The target was a DUF3224 domain-containing protein from bacteria.

Target sequence: MNHASGVFDVRLTPEPGEFPLARRLDKRYHGPLDAVGEGRMLSFVSPVPGSAGYVAIERVVGRLDGREGSFVLQHHGVMERGQPRLEVLVVPDSGTGALAGLAGRLDIRIEPDGRHVYALDYTLEDLPR

Starting nanobody sequence: EVQLVESGGGLVQPGGSLTLSCAASGSFSDLYQMAWYRQAPGKKRELVAGIVDETNTAYMDSVKGRFTISRDNAKNSVYLQMNSLRAEDTAVYYCTASKLDLPYLADAQYWGQGTLVTVSS

Here is the predicted structure of the unmutated complex.
């Protein structure tokens, strides 16, 4: 099991429609994951404070621990009255280039200083090439 | 930082009506959810009504049909129209606003200082 952590930036651009809320997702990952992410996010915000949910599909292109390639992340996030639960997984067999065979999960947290941190736990299948 | 100021509380007889108002300082476009909570002496604080927009509201069962939550985005304000008031509606009413950052699953929640509603003969 390999581990990579760093900071990231995100920008959401609204798309037309009232339901579900749709946004383009653009990310910049820094550190061992040196990459850009692009995707779409669908969400609903409950009128009960602190309760909401989202799903997203995000393609990440760049380098992971020096390996060049791309992969796809699947997001499933919920908040229940302020309590977050998040699952971000590498979509099976989505890795390309030197990231072929990538499997993993990504965690997100907010540091006390406001920085947004990713932590990627991953494996690479050894493929004959 | 967001500051919330409630007004409109007071003494009213059973069956009467009051309108509570809450003004938020700061940009209203940054506030995604607004709500009213209440707390009676010796009771737990409870959600009364919440709103995202006019088609996305929630009410506690005991106030459905009597209370109406609304918001005015131009004035950064939320309102609670309270009709057919009962003694058990006596409480301090608090305005809240929540700013959700879904990609980071973060929640910043702001509270007013409260306004007292007393329903009594």
């Amino acid at each position: 099991m390999n581990h990579a952590s760093g900071v990231f930036d995100v920008r959401l651009t609204p798309e037309p429609g009232e339901f579900p809320l749709a946004r383009r997702l653009d990310k910049r990952y820094h550190g061992p994951l040196d990459a850009v992410g692009e995707g779409r996010m669908l969400s609903f915000v409950s009128p009960v404070p602190g309760s909401a949910g989202y799903v997203a599909i995000e393609r990440v292109v760049g380098r992971l621990d020096g390996r060049e390639g791309s992969f796809v992340l699947q997001h499933h996030g919920v908040m229940e009255r302020g309590q977050p639960r998040l699952e971000v997984l590498v979509v099976p067999d989505s890795g390309t280039g030197a990231l072929a065979g990538l499997a993993g999960r990504l965690d997100i947290r907010i540091e006390p200083d406001g920085r947004h941190v990713y932590a990627l736990d991953y494996t690479l299948e050894d493929l004959p090439r | 930082e967001v500051q919330l100021v409630e007004s409109g509380g007071g003494l009213v007889q059973p069956g009467g009506s009051l309108t509570l108002s809450c003004a938020a300082s700061g940009s209203f476009s940054d506030l995604y959810q607004m709500a009213w909570y209440r707390q009676a002496p010796g009771k737990k604080r409870e959600l009364v009504a919440g709103i995202v927009d006019e088609t996305n509201t929630a009410y506690m069962d005991s106030v459905k049909g009597r209370f109406t939550i609304s918001r005015d985005n131009a004035k950064n304000s939320v309102y609670l129209q309270m009709n057919s008031l009962r003694a058990e509606d006596t409480a301090v009413y608090y305005c809240t606003a929540s700013k959700l950052d879904l990609p980071y699953l973060a929640d910043a929640q702001y509270w007013g200082q409260g306004t007292l509603v007393t329903v009594s003969s």

All structures and outcomes described here were computed from models of the binding interface, and none was measured.

The first design put serine in place of the binder's Gly50 (CDR2) and arginine in place of Ala106 (CDR3). Predicted binding was greatly reduced. The glycine had grazed target Pro47 and the alanine had rested against target Ile110, but the variant could not be placed reliably. Either larger side chain may have crowded the interface.

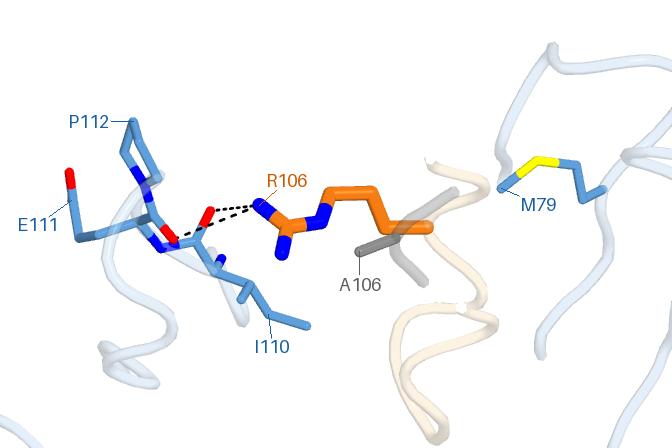
Arginine (orange) in place of binder Ala106 (gray), with target Met79, Ile110, Glu111 and Pro112 in blue. Throughout, dashed lines are the polar contacts of just the one model drawn; only those that persist from model to model count as bonds in the text.

With phenylalanine in place of Tyr32 (CDR1) and aspartate in place of Leu102 (CDR3), predicted binding was reduced relative to the start. The phenylalanine lost tyrosine's contact with target Val45. Leucine had lain against target Met41, Ala52 and Tyr54, whereas aspartate only brushed Leu12 and His116. A charge probably suited this largely nonpolar surface poorly, although either substitution could have been responsible.

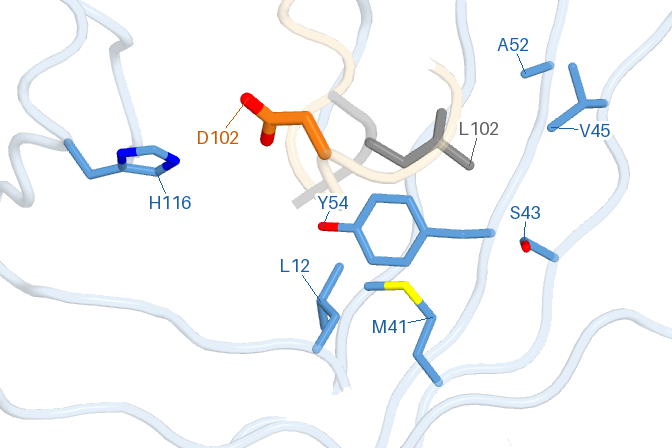
Aspartate in place of binder Leu102, with target Leu12, Met41, Ala52, Tyr54 and His116.

Leucine in place of Pro103 and methionine in place of Leu105, both in CDR3, improved predicted binding. Proline had touched target Val10, Leu12 and Met41; leucine met Phe8, Val10 and Ile108 and formed a backbone hydrogen bond to Tyr54. Unlike proline, leucine has a backbone NH and more conformational freedom, either of which may have allowed that bond. The flexible methionine retained target Tyr54, Gly77 and Met79 while exchanging Pro84 and Leu86 for Ala52 and Val78. Neither substitution could be credited alone, and both were carried forward.

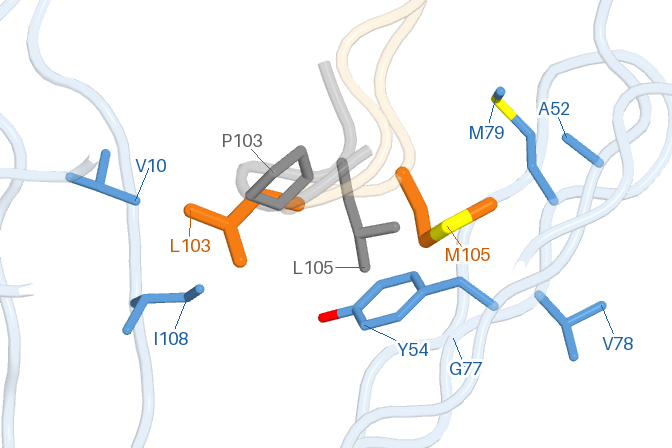
Leucine in place of binder Pro103 and methionine in place of Leu105, with target Val10, Tyr54, Met79 and Ile108.

The next design added valine in place of Ile51 (CDR2) and tyrosine in place of Leu102, and predicted binding was sharply reduced. Position 51 still only skimmed target Pro47. Leu102 had sat loosely near target Met41 and its neighbours, but tyrosine reached Leu25, Lys27 and His75, hydrogen bonding to Lys27. The binder shifted, and its Leu103 lost target Val10 and the bond to Tyr54, suggesting that the new contacts displaced more useful ones.

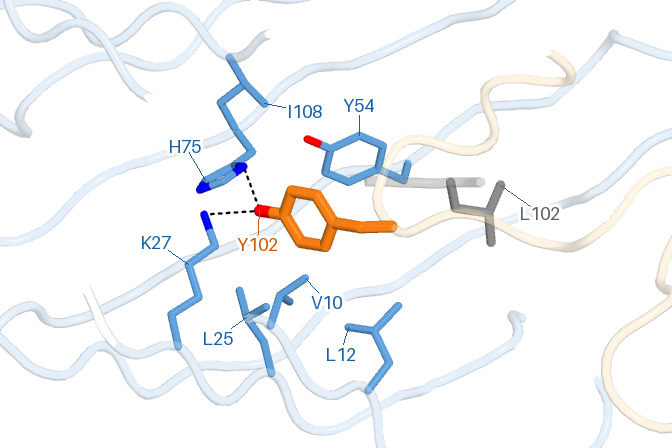
Tyrosine in place of binder Leu102, with target Leu25, Lys27 and His75.

Aspartate in place of Leu31 (CDR1), together with arginine in place of Asp107 (CDR3), left predicted binding essentially unchanged. Position 31 lost a faint contact with target Arg23, and position 107 moved from target Met79 to Gly50. Extra packing by CDR3 may have offset the hydrogen bonds that binder Gln33 lost to target Val48 and Ser51. Neither substitution was kept.

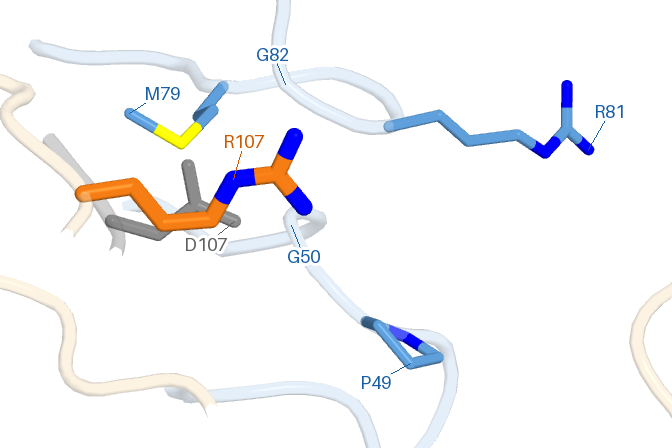
Arginine in place of binder Asp107, with target Gly50 and Met79.

When valine in place of Ile51 was paired with threonine in place of Leu102, predicted binding was greatly reduced. Valine again stayed at the margin, while the small, polar threonine left leucine's site for target Val10 and His116, hydrogen bonding to the latter. Binder Gln33 lost its bonds to target Gly50 and Ser51, so the disturbance apparently spread across the interface.

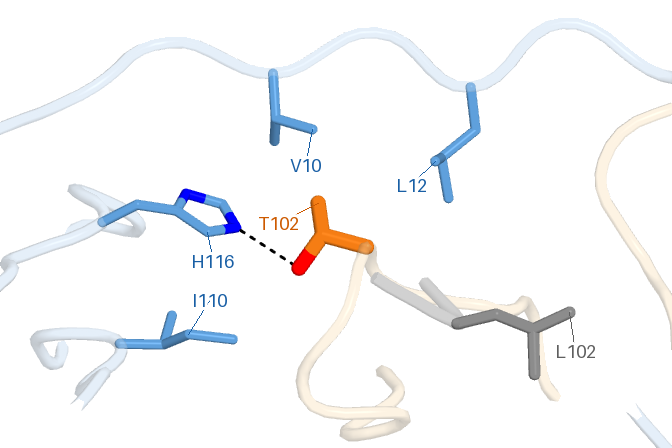
Threonine in place of binder Leu102, with target Val10 and His116 and the earlier binder superimposed on the new pose.

Methionine in place of Asp107, on its own, improved predicted binding. Aspartate had touched target Met79; methionine spanned both Met79 and Gly50, and binder Tyr104 gained target Phe8. A long, uncharged side chain plausibly fitted this nonpolar patch better than either aspartate or arginine. This became the best design so far.

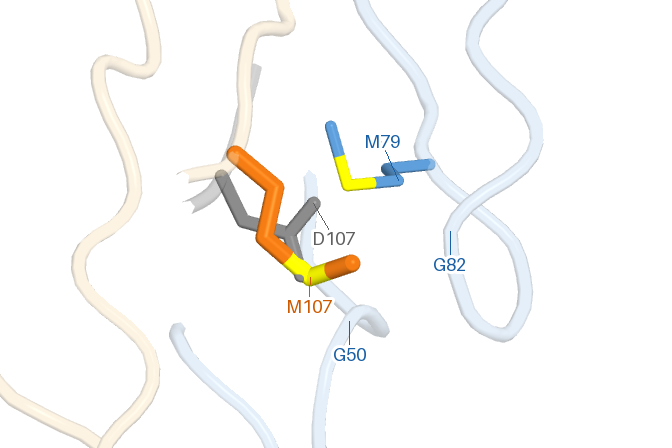
Methionine in place of binder Asp107, with target Gly50, Met79 and Gly82.

Arginine in place of Gln33 (CDR1) came next, with a large reduction in predicted binding. Glutamine had nestled against target Val45 and Pro49 while hydrogen bonding to the backbone of Ser46, Val48, Gly50 and Ser51. No dependable binding mode emerged with arginine. Its side chain is longer and cannot accept hydrogen bonds, so it probably could not reproduce the amide's fit to this loop.

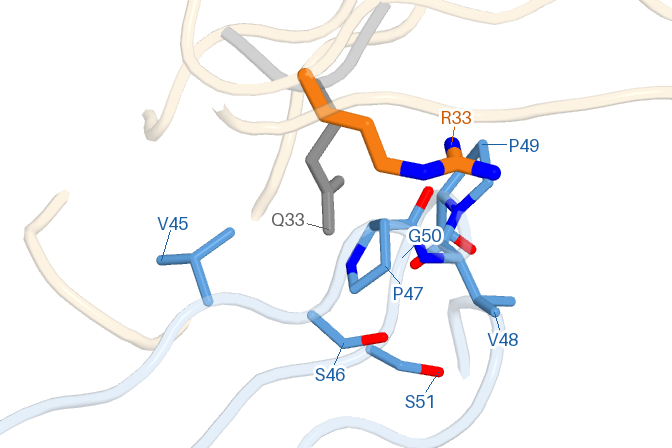
Arginine in place of binder Gln33, superimposed on the earlier pose, with target Val45 through Ser51.

A design with tyrosine in place of both Gly50 and Ala58 in the binder's CDR2 showed strongly reduced predicted binding. Both small residues had faced target Pro47, alanine more closely, and the variant's position on the target was uncertain. There was probably too little room beside the proline for both aromatic rings.

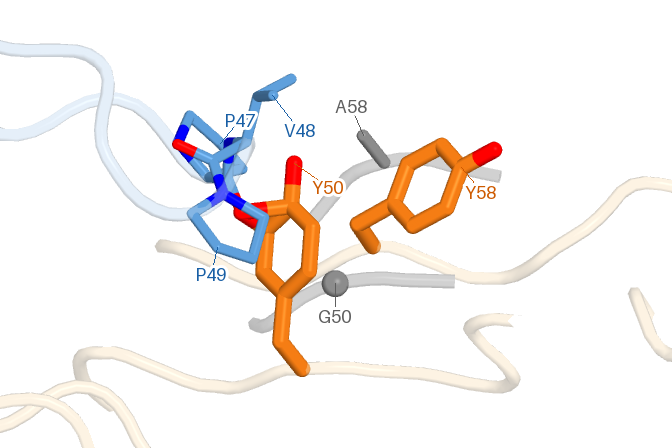
Tyrosines in place of binder Gly50 and Ala58, with target Pro47, Val48 and Pro49.

Isoleucine in place of Thr57 (CDR2) and proline in place of Leu103 greatly reduced predicted binding, and the complex could not be modelled with confidence. Threonine had scarcely reached target Pro47, whereas leucine had engaged Val10, Ile108 and Tyr54. Losing leucine's packing and backbone bond was a plausible cause, but the starting design had accommodated proline, and a role for isoleucine could not be excluded.

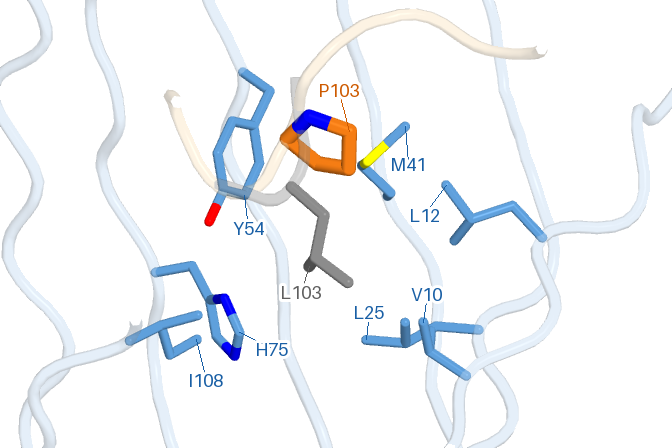
Proline in place of binder Leu103, with target Val10, Tyr54 and Ile108.

Aspartate in place of Leu31 was then tried alone, and predicted binding was reduced. Neither side chain touched the target consistently, so direct contacts did not explain the result. Elsewhere CDR3 gained and lost packing, while binder Gln33 lost target Val45 and its bond to Ser51, suggesting an indirect effect.

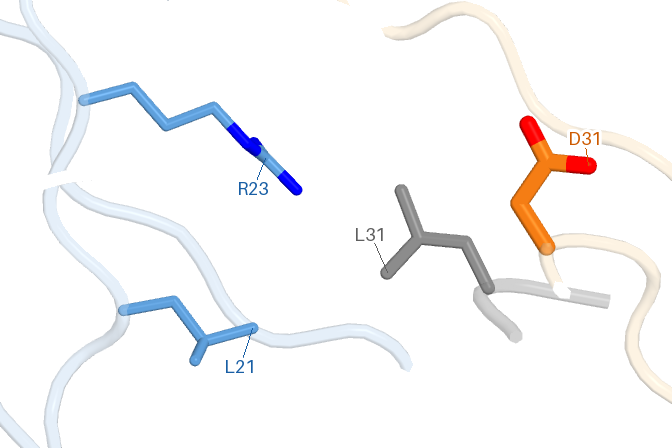
Aspartate in place of binder Leu31, with target Leu21 and Arg23.

Combining aspartate in place of Leu31 with histidine in place of Tyr104 (CDR3) also reduced predicted binding relative to the best design so far. The smaller ring kept target Ile108, Ile110 and the hydrogen bond to His116, but no longer reached Phe8 or Arg109, and binder Met107 lost target Met79. Because the aspartate was unfavorable alone, histidine's share remained unclear.

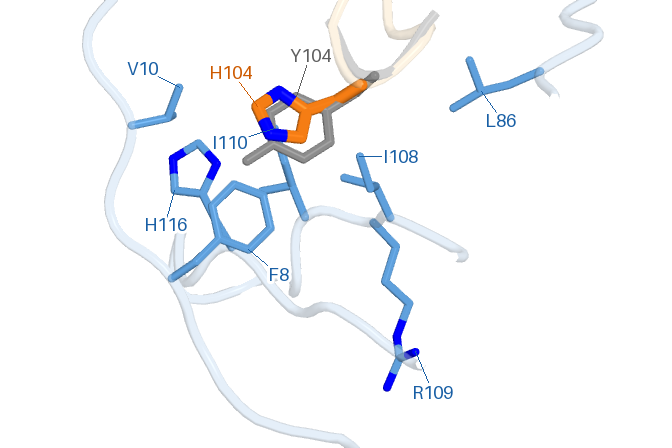
Histidine in place of binder Tyr104, with target Phe8, Ile108, Arg109, Ile110 and His116.

With leucine in place of Met34 (CDR1) and lysine in place of Ala108 (CDR3), predicted binding was improved. Neither position had a lasting contact with the target before or after. However, binder Asp30 gained a salt bridge to target Arg23, and binder Leu103 reached target Met41, although binder Tyr104 lost target Phe8. One or both substitutions may have adjusted how the loops sat, and both were retained.

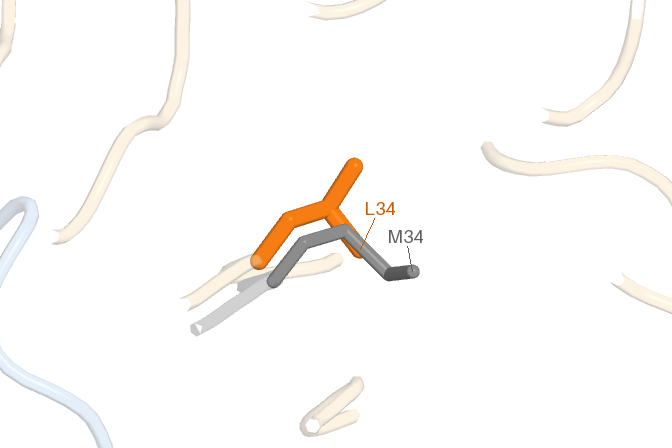
Leucine in place of binder Met34, with no target residue near enough to be shown.

Tyrosine in place of Leu102, now as a single substitution, sharply reduced predicted binding. Leucine had rested on target Met41, but the ring turned to Val10, Leu12 and His116. Despite some new packing nearby, the Asp30 salt bridge disappeared, and binder Leu100 and Leu103 lost target Val45 and Val10, respectively. Tyrosine seemed to compete with its neighbour for the same surface.

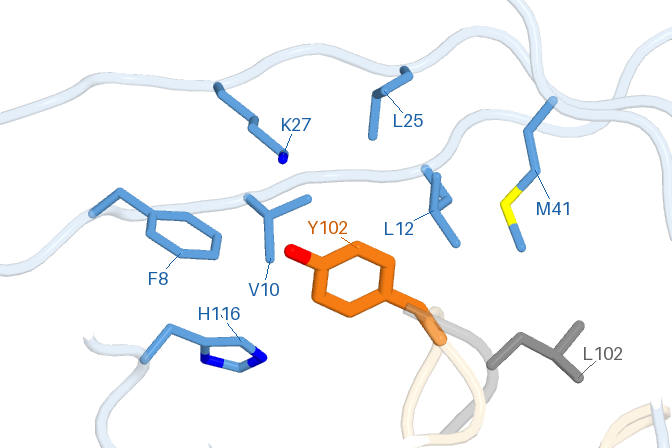
Tyrosine in place of binder Leu102, with target Val10, Leu12, Met41 and His116.

Another design carried phenylalanine in place of Val52 (CDR2) and tryptophan in place of Leu102. Its predicted binding was much reduced. Phenylalanine kept target Pro47 but lost Val45. Tryptophan spread beyond target Met41 to residues including Leu12, Val45 and Tyr54, while binder Leu103 lost its contact with Met41 and its backbone bond to Tyr54. The added bulk apparently cost more than the broader contact provided.

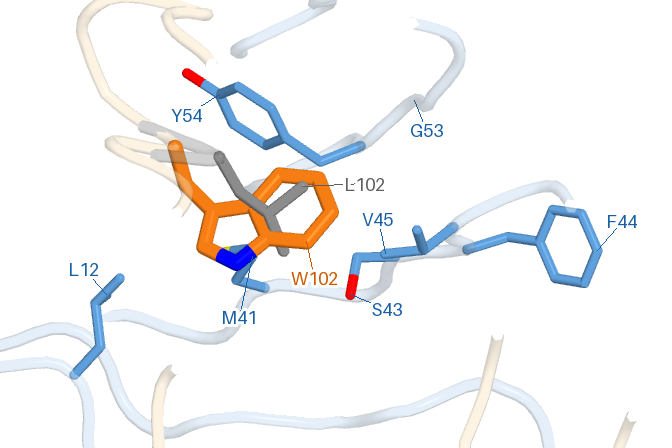
Tryptophan in place of binder Leu102, with target Leu12, Met41, Val45 and Tyr54.

The best design overall had leucine in place of both Met34 and Pro103, methionine in place of both Leu105 and Asp107, and lysine in place of Ala108. Its predicted binding was greatly improved over the start, and its interface was modelled with confidence.

Final nanobody sequence: EVQLVESGGGLVQPGGSLTLSCAASGSFSDLYQLAWYRQAPGKKRELVAGIVDETNTAYMDSVKGRFTISRDNAKNSVYLQMNSLRAEDTAVYYCTASKLDLLYMAMKQYWGQGTLVTVSS

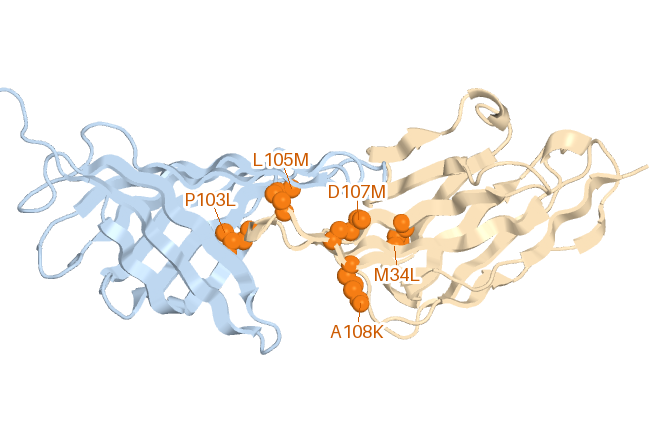
The final complex, with the target pale blue, the binder pale orange and the substituted side chains as orange spheres.

The predictions favored a binder that held two parts of this target. Around the target loop from Ser46 to Ser51, they favored glutamine at binder position 33 for backbone hydrogen bonds, with compact residues at 50, 52 and 58 beside target Pro47. Across the target's strands, they favored a largely hydrophobic CDR3: leucine at 102, leucine at 103 with its backbone bond to target Tyr54, tyrosine at 104 by target His116, and methionines at 105 and 107 around target Met79. Binder Asp30 added a salt bridge to target Arg23.

The predictions disfavored arginine at binder position 33, aspartate alone at 31 and tyrosine at 102. Paired substitutions also cautioned against aspartate, threonine or tryptophan at 102, proline at 103, arginine at 106 and aromatic rings facing target Pro47. New contacts generally brought no predicted benefit when they came at the expense of the backbone hydrogen bonds.